Engineer: The target is a class GN sortase from Gammaproteobacteria: MKKPLRENRKPRLWGGMILGIAMGVAAWQFSQGQEVYIQAWLAHGLLHTAWVRTQASGHHVKPWPGANTWPLARLSVPHLNVDQIVLARAGEGMSAFALGHSDSSVLPGELGNSVLNAPHRDTFFSFLKRLKEGDTLVLESLGSGRWHYQVSLVRVVYRTETYWVQPSLNRRLTLVSCYPCTEGEDGRRFIVIAEEIERMA

The starting nanobody, numbered sequentially rather than by an antibody scheme, is: QVQLQESGGGLVQPGGSLRLSCAASGFPFDDFWMSWVRQAPGEGREWVSTINWDGKNTYYADSVKGRFTIARDNVKNTLYLLMDSLKSDDTAVYYCARLVHGRPGSYYWGQGTQVTVSS

Predicted structure:
Amino acid sequence: MKKPLRENRKPRLWGGMILGIAMGVAAWQFSQGQEVYIQAWLAHGLLHTAWVRTQASGHHVKPWPGANTWPLARLSVPHLNVDQIVLARAGEGMSAFALGHSDSSVLPGELGNSVLNAPHRDTFFSFLKRLKEGDTLVLESLGSGRWHYQVSLVRVVYRTETYWVQPSLNRRLTLVSCYPCTEGEDGRRFIVIAEEIERMA
Amino acid sequence: QVQLQESGGGLVQPGGSLRLSCAASGFPFDDFWMSWVRQAPGEGREWVSTINWDGKNTYYADSVKGRFTIARDNVKNTLYLLMDSLKSDDTAVYYCARLVHGRPGSYYWGQGTQVTVSS
């Protein structure tokens, strides 16, 4: 009642199966290196969609279900291919792919000093360190059209220095980033100050 | 002063077409998103369509998607709404609208143009 089995074919299948497993592991390892990039791409899409819906509806729009924030503005730097959403408050998770408005400062595009914080995601916000005096920033806020700002100051400061968060009589943007953007921060910040230039119209 | 003037409304049969225009002045038109909003008799305002400042992105309410086309001409400072396959439910006063800065949900309005769809 015992049949002879196909045991001699098992060694021939080992080579194909090992190769298939190795290719699967390599594909899986490659996909792990792409995870943060996929998250950034998804966040970018969701944040810009919420900005579009904000413009279309005239009301605040949450970028995803359960979010406790919403888009306030869109900041672009054309010569650096930068296009960033400004959220009503700094956040975690998916909102860490956007600039955060400091709620103690005026709204973006309003008269005065509007302070925007970059999350600790230096890979996606390294453009701040590429800005230099004379560079133009474009801010789109709800119902105001487009505002043009020119960088007037780029500096590393200590967080205890407060002059860069002070009110302004003019329309100003202050962009704040980590410095250094590594573990063991030493209380420094990278700041970019931009002043309004004449709006075209 | 922001000025918006709609035109092109009228009486049309169901299935017909109409092209609305809005002449804009008093602001740099090519820096702003523009919208069409409508108000049927006895109803509140209903958002219809929105177009971004350079016209590359357009957005539609589900009730008009596939039938209406929004466009703009930044040389002539004019906003358009091409309405096809009109239904009786489309009967309303149509307003050209621009959002007010710093006031969510507030618009500058034109005088409106009446669109009536009846057999």

Analyst: Every structure and binding outcome here is a computer prediction, not a measurement.

Engineer: In the binder's CDR1, D31 rests against target R146 and forms a salt bridge with it. How would a D31N mutant fare?

Analyst: Likely worse, so the starting design remains the template. The mutant has no reliable modelled pose from which to read new contacts. Asparagine keeps roughly the shape of aspartate but drops its charge, which suggests that attraction to the target's arginine matters.

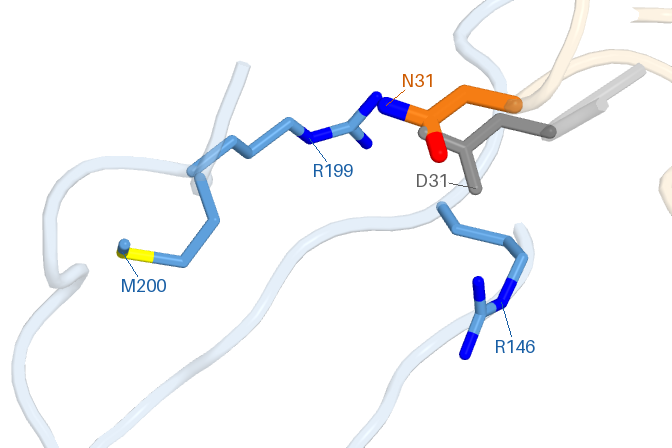
D31N beside target R146, R199 and M200, with the old side chain gray, the new one orange and target residues blue. In every panel, a dashed line is a polar contact in that particular model; the discussion ignores those that don't recur across predictions.

Engineer: Binder S106, in CDR3, has no consistent contact with the target. Tell me what S106A does to affinity.

Analyst: It raises predicted affinity, and S106A joins the template. Alanine makes no lasting contact either, and binder T50 loses its packing against target A56. The contacts don't explain the gain.

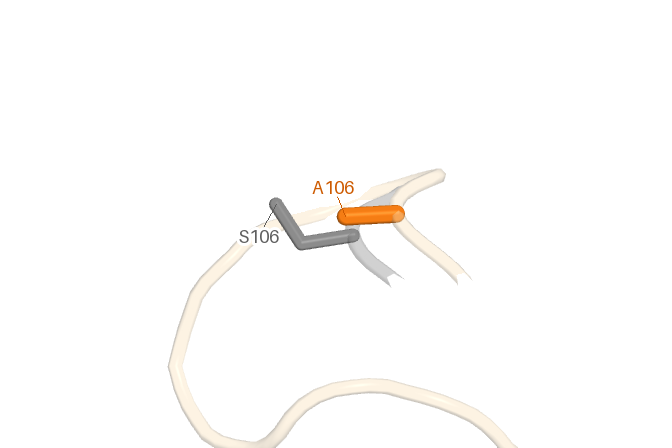
S106A, with no target residue near enough to be drawn.

Engineer: Next door, binder Y107 hydrogen-bonds to the backbone of target A56. Is the Y107F mutant a stronger binder than the template?

Analyst: Yes, it is predicted to be far stronger, and it becomes the template. The phenylalanine lies against target S57. Elsewhere, binder W53 gains packing against target E140, while binder H101 loses hydrogen bonds to the backbone of target L142 and G143. The end of this target helix may suit a plain aromatic ring, since a hydroxyl can cost more to pull out of water than its hydrogen bond repays.

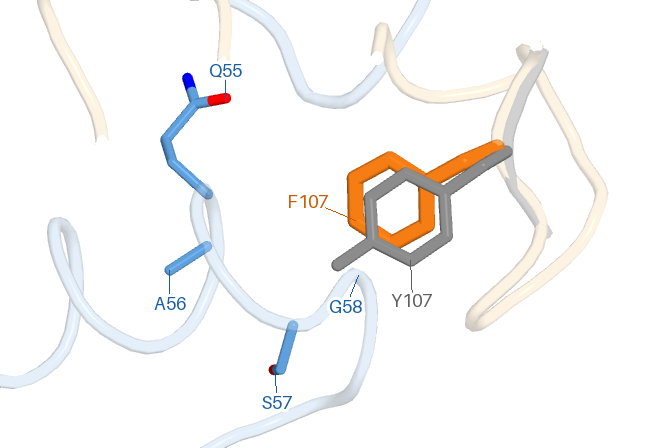
Y107F with target Q55, A56, S57 and G58.

Engineer: Binder G105, in CDR3, makes a backbone-to-backbone hydrogen bond with target G58. Claim: G105D and the template bind about equally. True or false?

Analyst: False; the mutant is expected to bind far worse, so glycine stays. Its placement on the target is too uncertain to describe. Such a close approach between backbones may leave no room for a side chain, or may need a bend that glycine adopts most easily.

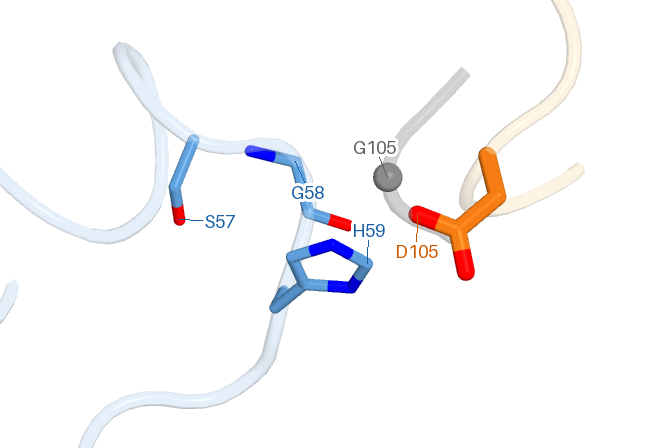
G105D with target S57, G58 and H59.

Engineer: Back to binder F107, which lies against target S57. Tell me if F107L compromises binding.

Analyst: Yes, severely in the prediction, and the template keeps F107. Leucine only grazes target A56, though binder W33 picks up contact with target W51. Being hydrophobic is apparently not enough here: a branched side chain probably cannot cover the surface as a flat ring does.

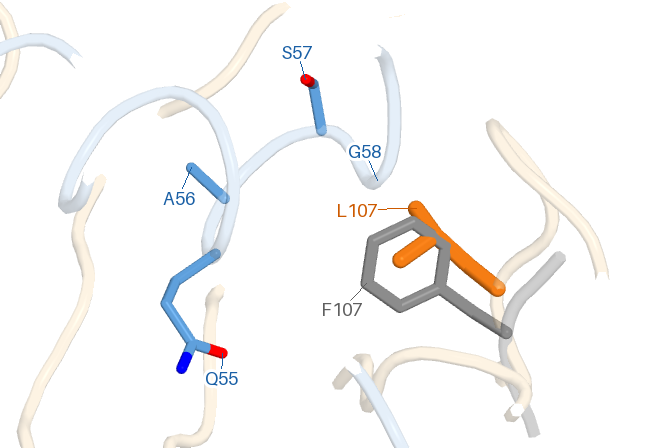
F107L alongside target Q55 through G58.

Engineer: In CDR2, binder Y59 sits against target V52. Should Y59L go into the affinity-maturation round?

Analyst: It's optional; predicted binding is about the same, and the template keeps Y59. Leucine touches target V52 and R53. Binder T50 regains contact with target A56, while binder W53 stops packing against target E140. Either side chain seems able to give the valine a nonpolar partner.

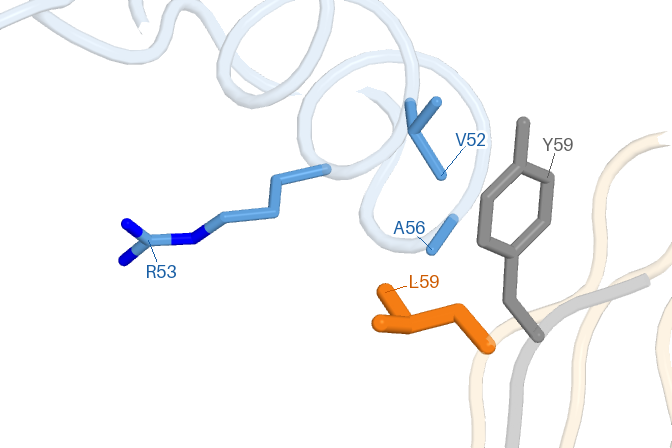
Y59L with target V52, R53 and A56.

Engineer: Binder H101, in CDR3, hydrogen-bonds to target E110 and leans on target G143 and S144. Were the binder to carry H101L, how would it fare?

Analyst: Likely far worse than the template, so histidine stays. The binder shifts on the target, and leucine meets target S144 and G145. Binder D31 loses its backbone bond with target R146 and its packing against R146 and R199. A leucine side chain cannot hydrogen-bond, so histidine's polar ring may be helping to hold the wider interface in register.

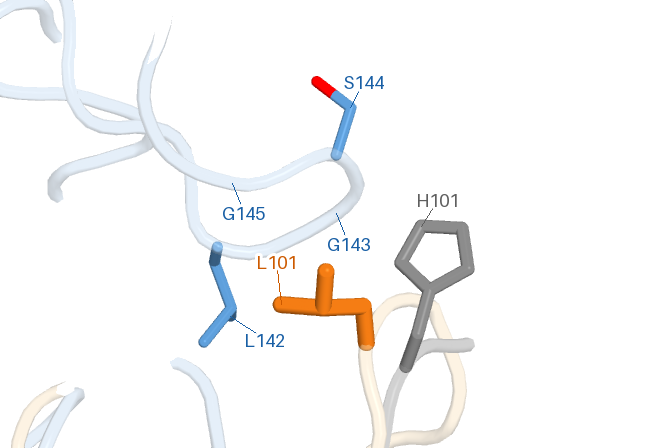
H101L with target L142 through G145, the old binder superposed on the new pose.

Engineer: Binder D31 now lies against target R146 and R199, forming salt bridges with them and a backbone hydrogen bond with R146. What does D31R do to affinity?

Analyst: It sharply lowers computed affinity, and D31 stays. Arginine keeps the backbone bond and touches target R146 and W147, but the salt bridges vanish. Binder W33 trades packing against target E140 for W51, and binder H101 gains a bond to the backbone of target L142. A positive charge beside the target's arginines is probably repelled. Together with D31N, this points to a need for negative charge.

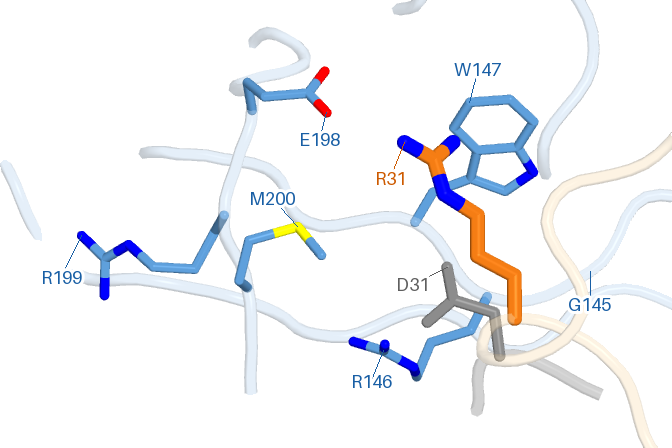
D31R among target residues including R146, W147 and R199.

Engineer: Binder N57, in CDR2, has no stable partner on the target. Is N57E a stronger binder than the template?

Analyst: Yes, it is modelled as stronger, and N57E is carried forward. Glutamate hydrogen-bonds to target H48 and forms a salt bridge with target R74. Binder Y59 now also touches and hydrogen-bonds to that histidine, and binder W33 meets target W51. The longer, charged side chain seems to reach partners that asparagine misses.

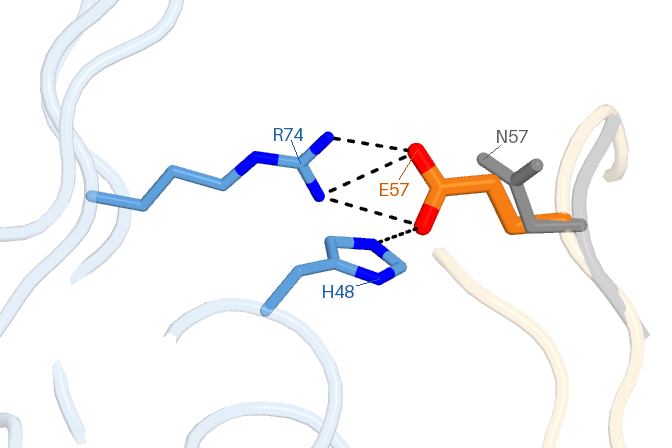
N57E with target H48 and R74.

Engineer: Take that binder E57, bonded to target H48 and R74. Claim: E57M binds about as well as the template. True or false?

Analyst: False; it is predicted to bind worse, so glutamate remains. Methionine merely brushes target R74. Binder Y59 loses its hold on target H48, as does binder W33 on target W51. Methionine has similar reach, so glutamate's advantage probably comes from its carboxylate rather than from length alone.

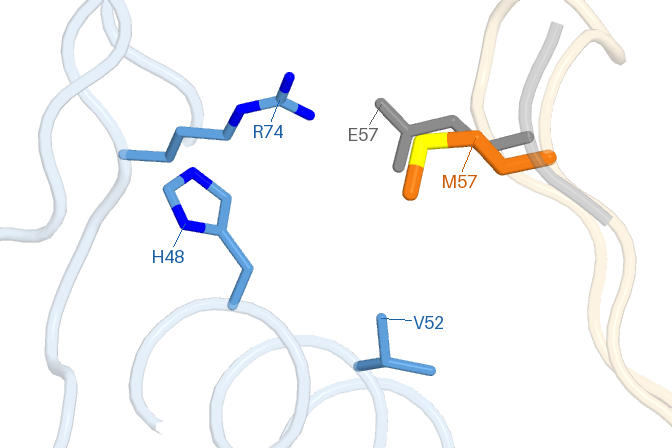
E57M with target H48, V52 and R74.

Engineer: Binder L99, in CDR3, nestles among target Q55, G58 and L142. Does L99N compromise binding?

Analyst: No, modelled binding is about the same, and the template retains leucine. Asparagine still touches target L142 and hydrogen-bonds to the side chain and backbone of target Q55, while binder F107 gains contact with target G58. In this partly polar site, hydrogen bonds may make up for lost packing.

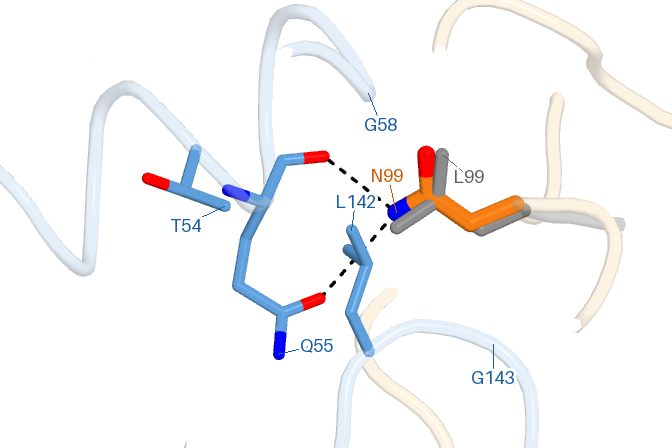
L99N among target residues including Q55, G58 and L142.

Engineer: In CDR2, binder W53 lies against target E140 and R146 and hydrogen-bonds to the glutamate. Does W53Y belong in affinity maturation?

Analyst: It's optional, as predicted binding hardly moves, and W53 stays. Tyrosine covers the same target residues without the hydrogen bond. That suggests aromatic packing matters more here than the bond does.

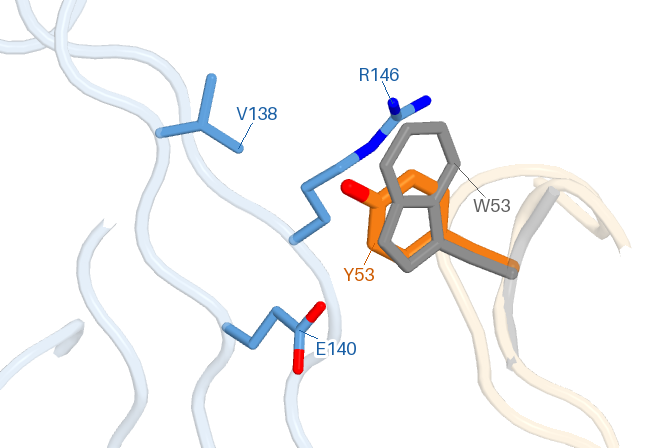
W53Y with target V138, E140 and R146.

Engineer: Binder D30, in CDR1, forms a salt bridge with target R199, and its backbone hydrogen-bonds to target R146. How would D30S fare?

Analyst: Likely on par with the template, which keeps D30. Serine preserves the backbone bond and gives up the salt bridge. This charge may be dispensable because the neighbouring binder D31 already pairs with target R199.

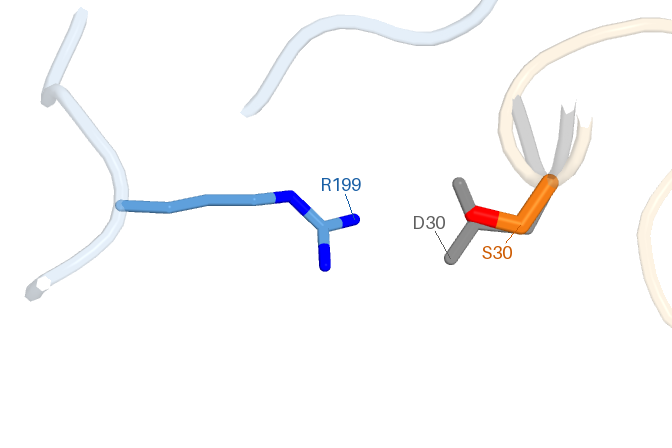
D30S beside target R199.

Engineer: Returning to binder F107 and its contact with target S57, tell me what F107G does to affinity.

Analyst: It greatly lowers predicted affinity, so phenylalanine stays. Glycine makes no lasting contact. Binder L99 leaves target Q55 and L142 and touches A56, binder H101 loses its bond to target E110, and binder G102 gains a backbone bond with target G58. The ring may therefore support the arrangement of CDR3 as well as cover the target.

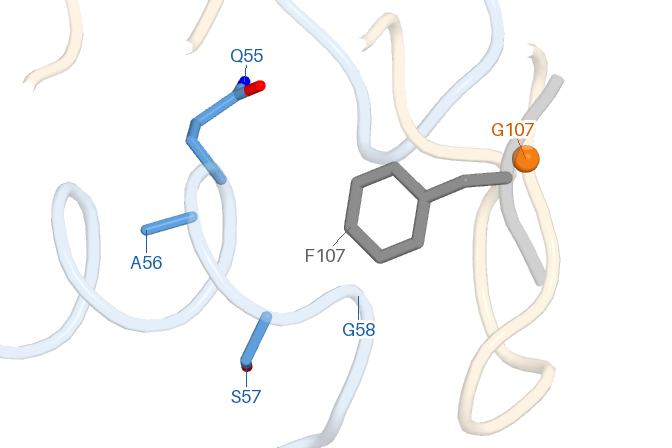
F107G near target Q55, A56, S57 and G58.

Engineer: In CDR1, binder W33 spans target W51, V52, Q55 and E140, and hydrogen-bonds to that glutamate. Is W33S a stronger binder?

Analyst: No, it is expected to be far weaker, and the template is unchanged. Serine hydrogen-bonds to target Q55 and E140, but the packing is gone. Binder W53 also loses contact with target E140, and binder E57 loses its bond to target H48. A small polar group apparently cannot replace the broad indole surface.

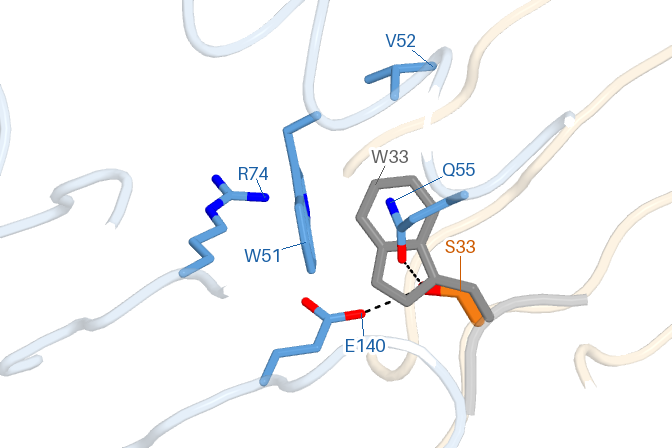
W33S with target W51, V52, Q55, R74 and E140.

Engineer: Binder R98, in CDR3, hydrogen-bonds to the backbone of target G143. True or false: R98H and the template bind about equally.

Analyst: False; the mutant is computed to bind worse, and arginine stays. Histidine finds no regular partner, and binder L99 trades target Q55 for G143. Histidine is probably too short to make arginine's bond.

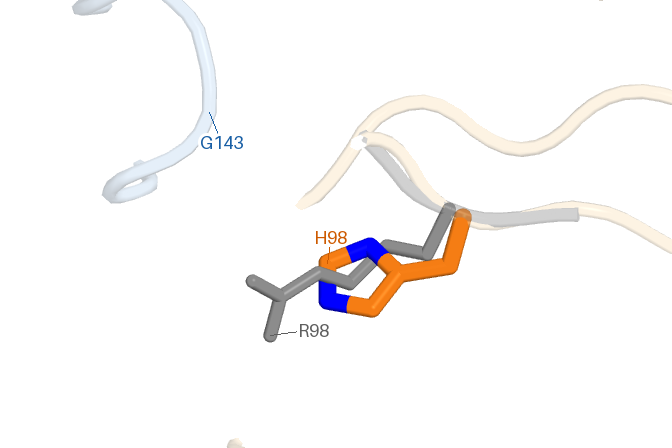
R98H beside target G143.

Engineer: At the same binder R98, with its bond to target G143, does R98Y compromise binding?

Analyst: Yes, predicted binding falls a long way, and R98 is kept. Tyrosine has no persistent contact. Binder L99 and F107 gain contact with target G143 and G58 respectively, but binder D30 and D31 lose their backbone bonds to target R146, and D31 its packing there. Neither ring seems to replace arginine's long, flexible hydrogen-bond donor, and the bulkier one may also unsettle CDR1.

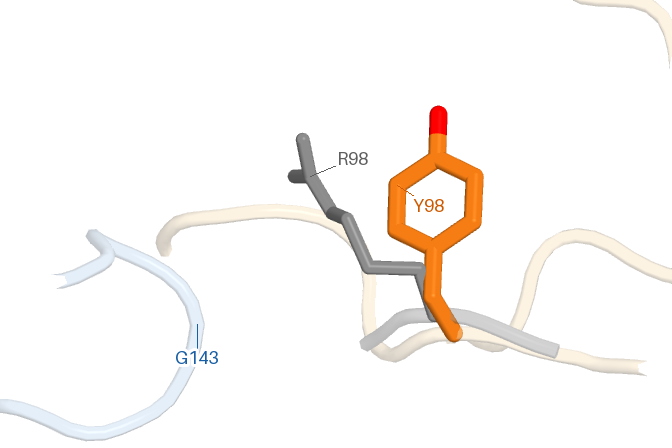
R98Y beside target G143.

Engineer: Which design comes out best overall?

Analyst: N57E+S106A+Y107F, which has a confidently modelled interface and is predicted to bind far better than the start. Its sequence is: QVQLQESGGGLVQPGGSLRLSCAASGFPFDDFWMSWVRQAPGEGREWVSTINWDGKETYYADSVKGRFTIARDNVKNTLYLLMDSLKSDDTAVYYCARLVHGRPGAFYWGQGTQVTVSS

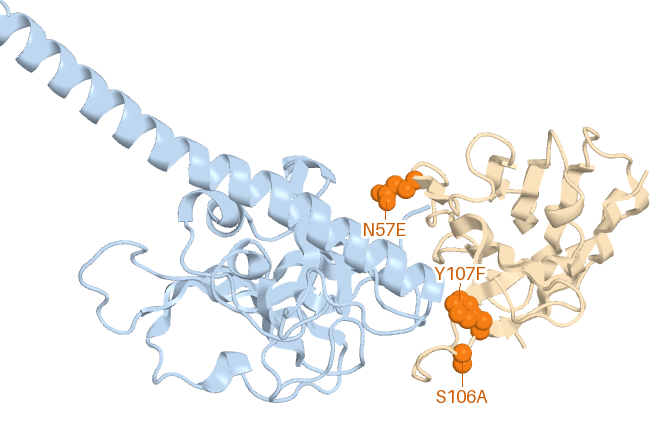
The whole complex, with the target pale blue, the binder pale orange and the N57E+S106A+Y107F side chains as orange spheres.

Engineer: What does this target want from a binder?

Analyst: The predictions favor acidic side chains facing its arginines: binder D31 at target R146 and R199, and binder E57 at target R74 and nearby H48. Along the target helix running from H48 to S57, they favor broad aromatic surfaces, with tryptophan at binder position 33 and phenylalanine at 107. In the binder's CDR3, they favor R98, H101 and G105, which hydrogen-bond to target loops at G143, E110 and G58 respectively. Alanine is preferred to serine at binder position 106, for no visible reason.

Binder positions 30, 53, 59 and 99 each tolerate the substitute tried, although Y59L is compared before the tyrosine gains its bond to target H48. The binder changes to avoid are neutralizing D31 or E57, reversing the charge of D31, shrinking W33, taking the ring from F107, putting a ring at 98, making 101 nonpolar, and placing aspartate at 105.